The binder covered a surface of a Helicobacter formyltransferase family protein where loops rich in aromatic residues adjoin a largely hydrophobic helix and the start of another helix. All structures and binding outcomes described here were predicted by computation, and none was measured.

Target sequence: MNVILLTDCRIKIENIIKILLDNNFEIFGICFGQCVIAEDKQALCREYQLQILSKQELIKCSGIDVILSYGYTHYIPKKVFSSVKYCINFHPGLLPEYKGCYTLYYGMINGEKEWGMTAHFVNEKFDEGEIILIEKFALDYEKTGKEIAEHIWNEVGINAVKKIVSMIKENKIEGFSQKKTSKIACGGGGILR

The starting design, a three-helix minibinder of 63 residues: MTMEEIKEELAKIFRKEIEKNVKLAKDPKDLPYLVDNDIGFTDEEDKRIKWLIKQYRELKAKQ

Each variant was made from the best design so far, called the parent sequence, and its substitutions were discarded unless it became the new parent.

The first variant changed Lys26 to Ile, Lys29 to Ile and Ile53 to Val in the binder. Lys26 had no stable partner, Lys29 touched target Tyr75, and Ile53 lay against target Tyr105, Met108, Ile109 and Tyr141. Computed binding went down. Ile26 reached target Cys35, but Ile29 lost contact and Val53 kept only target Met108 and Ile109, suggesting a net loss of packing.

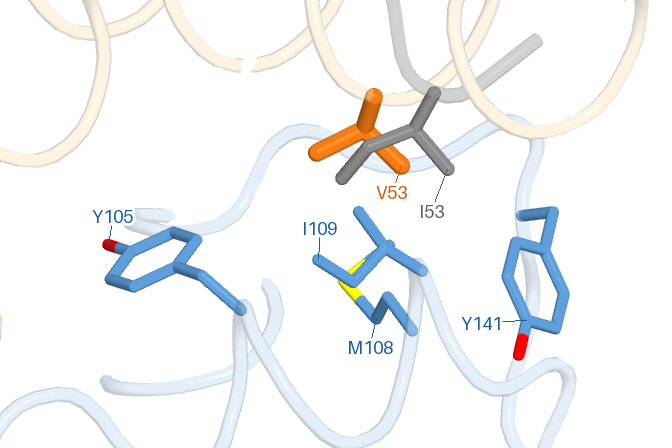
Ile53 to Val, with the old side chain gray, the new one orange, and target Tyr105, Met108, Ile109 and Tyr141 blue. These views use one predicted model apiece and draw its polar contacts as dashes; a bond that most other predictions lack is treated as absent in the text.

Asp30 to Gly and Lys50 to Leu replaced hydrogen-bonding residues: Asp30 engaged target His74 and the Tyr75 backbone, and Lys50 the target's Glu142 backbone. The modelled interface deteriorated sharply. Neither new side chain could make those bonds, which may explain why the binder shifted.

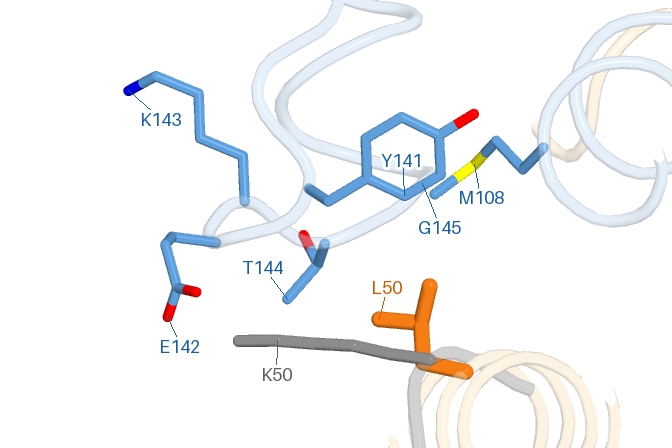
Lys50 to Leu beside target Glu142, Lys143 and Thr144.

Tyr33 to Leu and Asp36 to Lys altered the second helix. Tyr33 rested on target Thr73, His74, Tyr75 and Phe126, while Asp36 hydrogen-bonded to target His91, close to the target's Asp127. The pair was predicted to boost binding and entered the parent sequence. Leu33 kept most of the packing, and Lys36 retained the hydrogen bond while forming a salt bridge with target Asp127. Turning repulsion into attraction plausibly helped, although neither substitution was tested alone.

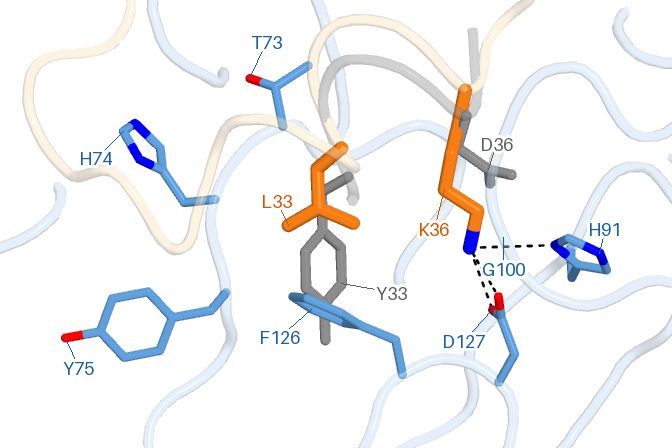
Tyr33 to Leu and Asp36 to Lys near target His74, His91, Phe126 and Asp127.

Next came Phe14 to Ile, Asp38 to Asn and Asp46 to Glu. Phe14 contacted target Tyr102, Tyr105 and Leu192, Asp38 met target Tyr105, and Asp46 hydrogen-bonded to target Thr144 and the Gly145 and Lys146 backbone. The variant underperformed in silico. Glu46 preserved the backbone bonds, but Ile14 touched only target Tyr102, which Asn38 merely grazed. Poorer coverage of the aromatic patch was a possible cause.

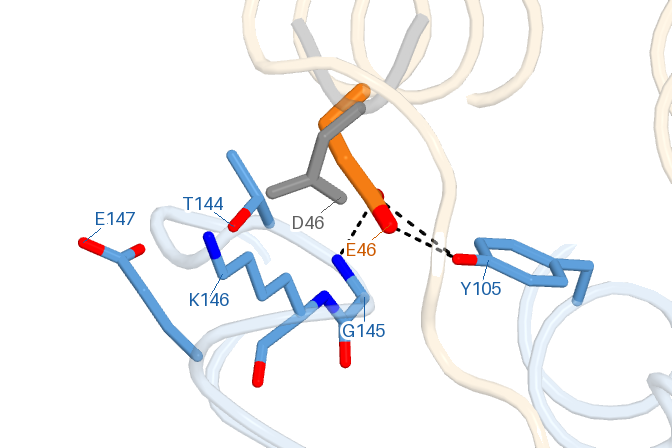
Asp46 to Glu near target Tyr105, Thr144, Gly145 and Lys146.

Phe14 to Leu, Lys29 to Arg and Asp30 to Glu involved the residues facing, respectively, the target's aromatic patch, its Tyr75 and its His74 loop. Together they were predicted to be harmful. The new residues kept most of their partners, so the contacts offered no clear explanation.

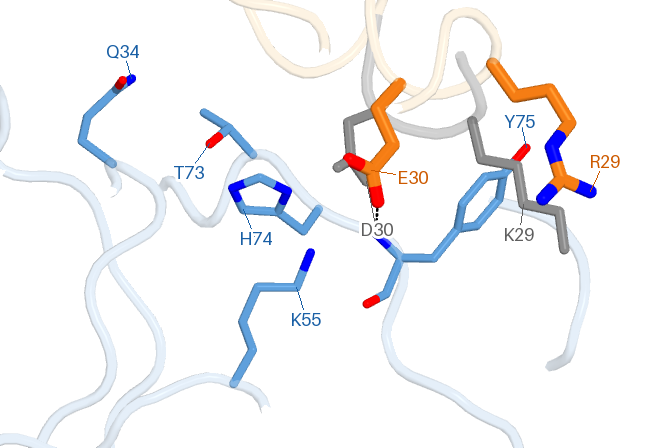
Asp30 to Glu and Lys29 to Arg near target Gln34, His74 and Tyr75.

Another variant combined Lys26 to Ser, Val35 to Tyr and Ile39 to Ala. Lys26 brushed target Gln34, Val35 met target Cys101 and Tyr102, and Ile39 leaned on target Arg10. The modelled interface deteriorated. Ser26 gained a hydrogen bond, but Tyr35 found no new partner and Ala39 traded target Arg10 for Tyr102, perhaps a poor exchange.

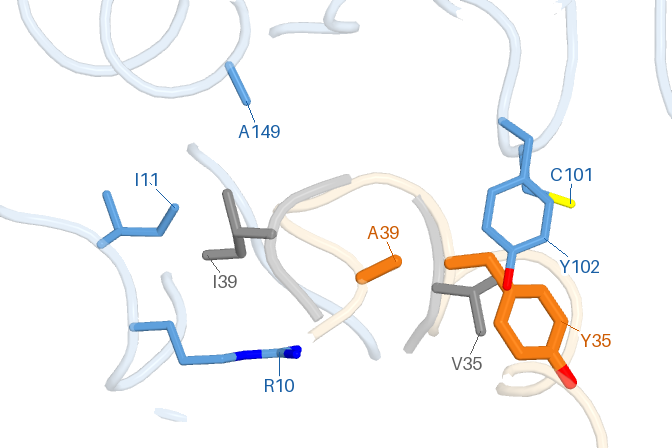
Val35 to Tyr and Ile39 to Ala near target Arg10, Cys101 and Tyr102.

Lys29 to Val, Ile49 to Phe and Tyr56 to Thr changed residues that touched target Tyr75, Tyr105 and Ile109, respectively. Computed binding went down steeply. Phe49 kept its partner, but Val29 let go and Thr56 hardly reached the surface. The binder moved and Lys36 lost its salt bridge, suggesting that altered packing could disturb distant polar contacts.

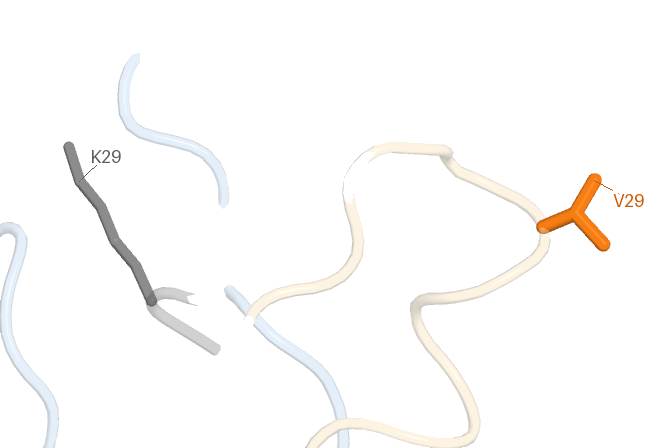
Lys29 to Val, with the old binder superimposed on the new pose.

Leu33 to Gln was paired with Ile53 to Tyr. Leu33 sat against target Thr73, His74 and Phe126, and Ile53 in the patch around target Met108. This was predicted to diminish binding greatly. Gln33 lost target His74, while Tyr53 bonded to the target's Tyr105 backbone but left its Tyr141. One or both sites probably suited an aliphatic side chain better.

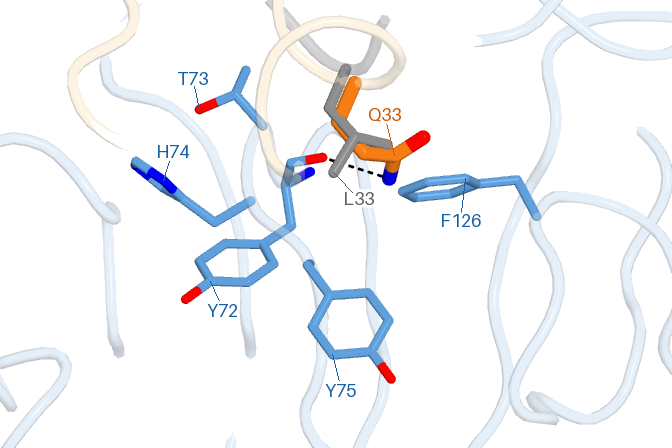
Leu33 to Gln beside target Thr73, His74 and Phe126.

In the first helix, Ala11 to Met accompanied Phe14 to Val. Ala11 had skimmed target Leu192, beside the aromatic patch under Phe14. The variant underperformed badly in silico. Met11 found no lasting contact and Val14 kept only target Tyr102, apparently being too short to span the patch.

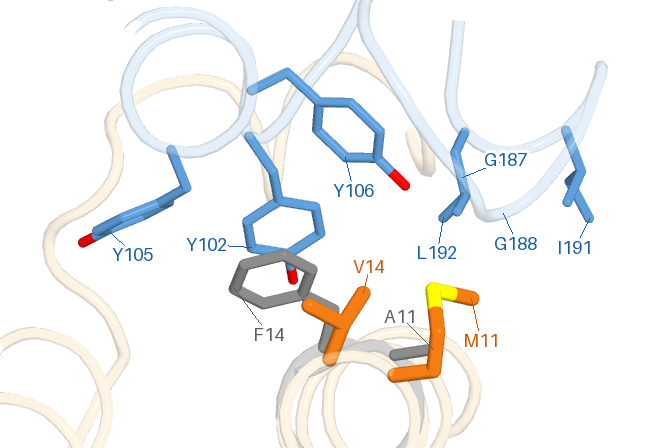
Phe14 to Val and Ala11 to Met near target Tyr102, Tyr105 and Leu192.

Lys7 to Ile, Phe41 to His and Arg57 to Gln followed. Lys7 and Arg57 hydrogen-bonded to the target backbone at Arg193 and Ile109, respectively, and Phe41 lay against target Tyr102 and Tyr105. The set was predicted to be harmful. Ile7 found hydrophobic partners and Gln57 made backbone bonds, but His41 lost target Tyr102, possibly because a smaller, more polar ring fitted less well.

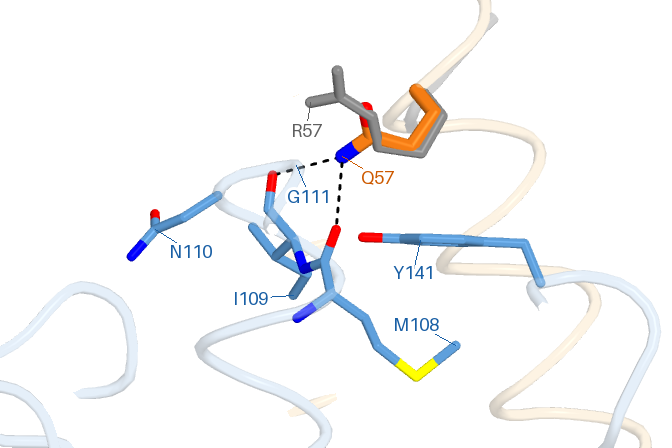
Arg57 to Gln near target Met108, Ile109 and Gly111.

Phe14 to Val recurred at the aromatic patch, now with Lys7 to Arg and Ala25 to Asp. Lys7 had engaged target Arg193, and Ala25 had just reached target Gln34. Computed binding went down. In a shifted pose, Arg7 met target Ile191, Asp25 had no stable partner, and Val14 again held only target Tyr102, consistent with a need for the larger ring.

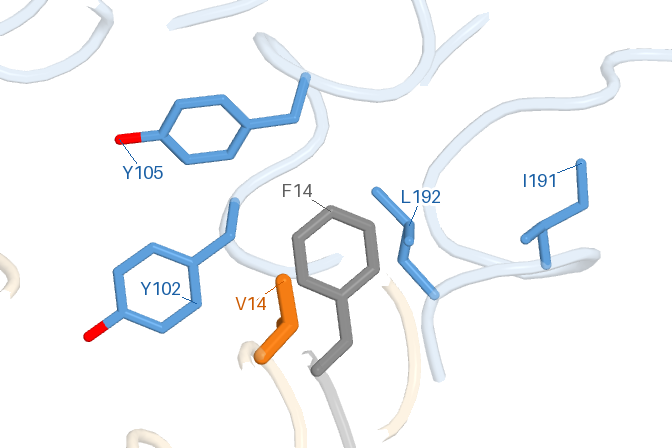
Phe14 to Val near target Tyr102, Tyr105, Ile191 and Leu192.

Asp30 to Pro and Thr42 to Ser replaced a residue bonded to target Gln34, His74 and Tyr75 and another at the fringe of target Lys146. The modelled interface deteriorated. Ser42 remained marginal, whereas Pro30 disengaged and nearby packing loosened, probably because proline's side chain cannot hydrogen-bond.

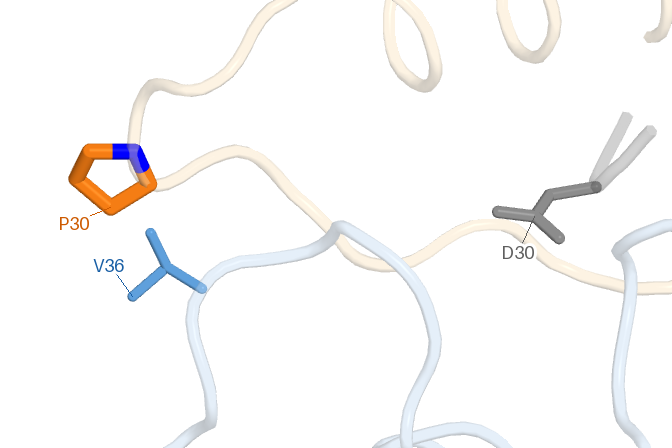
Asp30 to Pro near target Val36, with the old binder overlaid on the new pose.

Phe41 to Glu and Tyr56 to Gln exchanged the rings that met target Tyr102 and Tyr105, and target Ile109, respectively. The pair was predicted to be very harmful. The binder could not be placed reliably, so no new contacts could be assigned. Polar side chains presumably matched these hydrophobic surfaces poorly.

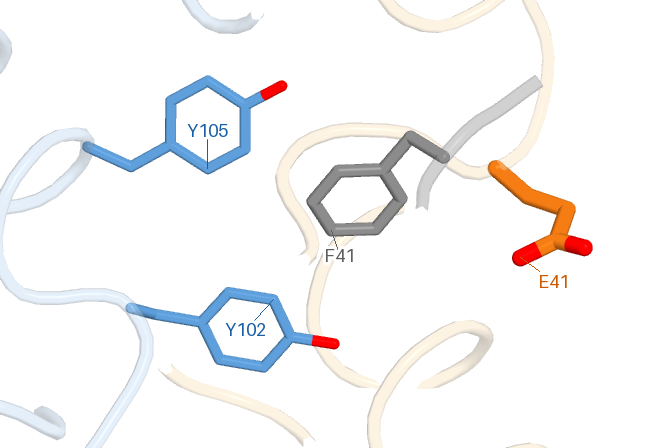
Phe41 to Glu with target Tyr102 and Tyr105.

Lys26 to Ser returned alongside Asp46 to Thr. Lys26 lay at the edge of target Gln34, while Asp46 capped the target helix beginning at Gly145. This variant was predicted to diminish binding. Ser26 only grazed target Lys55, and Thr46 touched target Thr144 without hydrogen bonds. The exposed backbone amides at the helix start likely preferred a carboxylate.

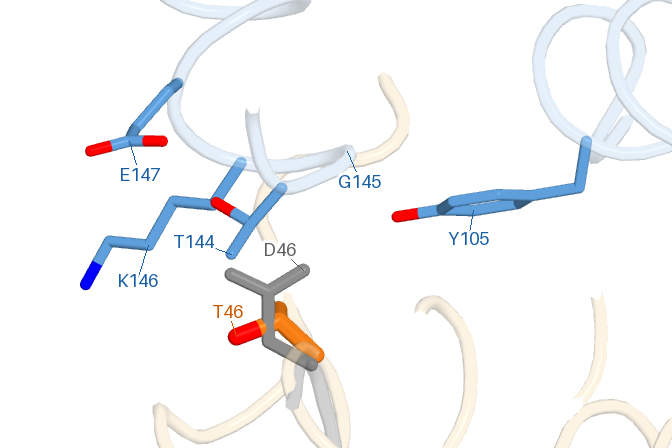
Asp46 to Thr beside target Thr144, Gly145 and Lys146.

Leu10 to Met, Ala11 to Glu and Lys29 to Arg were then combined. Leu10 touched target Ile109, Ala11 scarcely reached target Leu192, and Lys29 met target Tyr75. The modelled interface improved, and this became the parent sequence. Met10 and Arg29 kept the same partners, while Glu11 hydrogen-bonded to target Tyr106 and rested against target Ile191. Elsewhere, binder Asn37 gained a bond to target Asp8. These additions may have accounted for the gain, though no substitution was isolated.

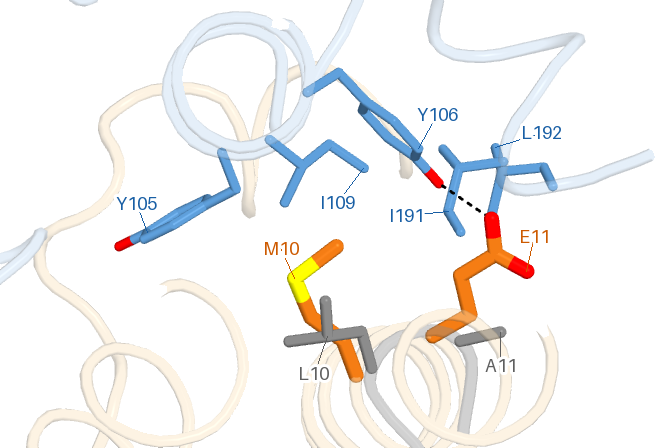
Leu10 to Met and Ala11 to Glu near target Tyr106, Ile109 and Ile191.

On that parent, Val35 to Ala and Ile39 to His changed the residue facing target Cys101 and Tyr102 and the one facing target Arg10. The variant underperformed in silico. Ala35 kept its partners, but His39 exchanged target Arg10 for Tyr102, as Ala39 had, hinting that isoleucine fitted better along the arginine.

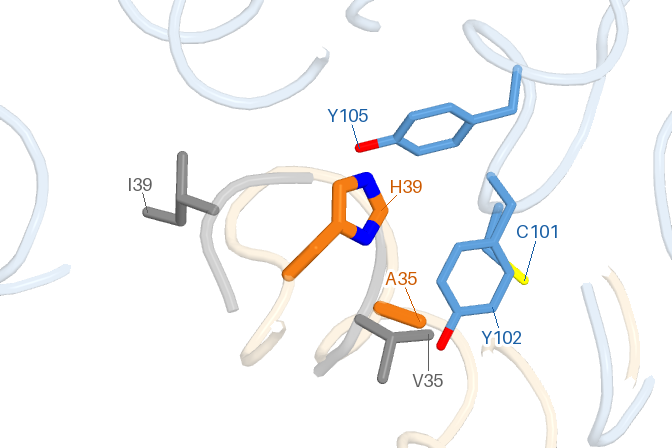
Ile39 to His and Val35 to Ala near target Cys101, Tyr102 and Tyr105, with the old binder overlaid on the new pose.

The best design therefore carried Leu10 to Met, Ala11 to Glu, Lys29 to Arg, Tyr33 to Leu and Asp36 to Lys. It far outperformed the starting design in silico, with a confidently predicted interface.

Final sequence: MTMEEIKEEMEKIFRKEIEKNVKLAKDPRDLPLLVKNDIGFTDEEDKRIKWLIKQYRELKAKQ

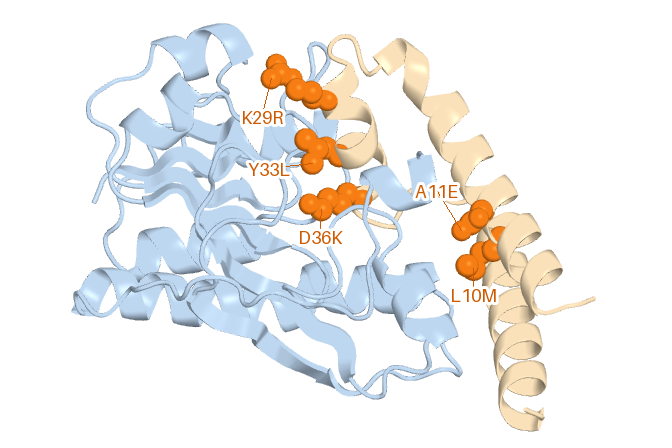
The final complex, with the target pale blue, the binder pale orange and the substituted side chains as orange spheres.

Although substitutions were always tested in groups, the predictions favored a recognizable hydrophobic pattern: phenylalanine at binder positions 14 and 41 against target Tyr102 and Tyr105, isoleucine at 39, 49 and 53, leucine at 33 against target Phe126, and tyrosine at 56 against target Ile109.

Around it they favored matched polar groups: aspartate at binder position 30 for the target's His74 loop, aspartate at 46 for the helix start, lysine at 36 opposite target Asp127, and glutamate at 11 for target Tyr106. They disfavored variants that shrank the aromatic residues or made them polar, enlarged binder Ile49 or Ile53, or replaced either anchoring aspartate, even with glutamate.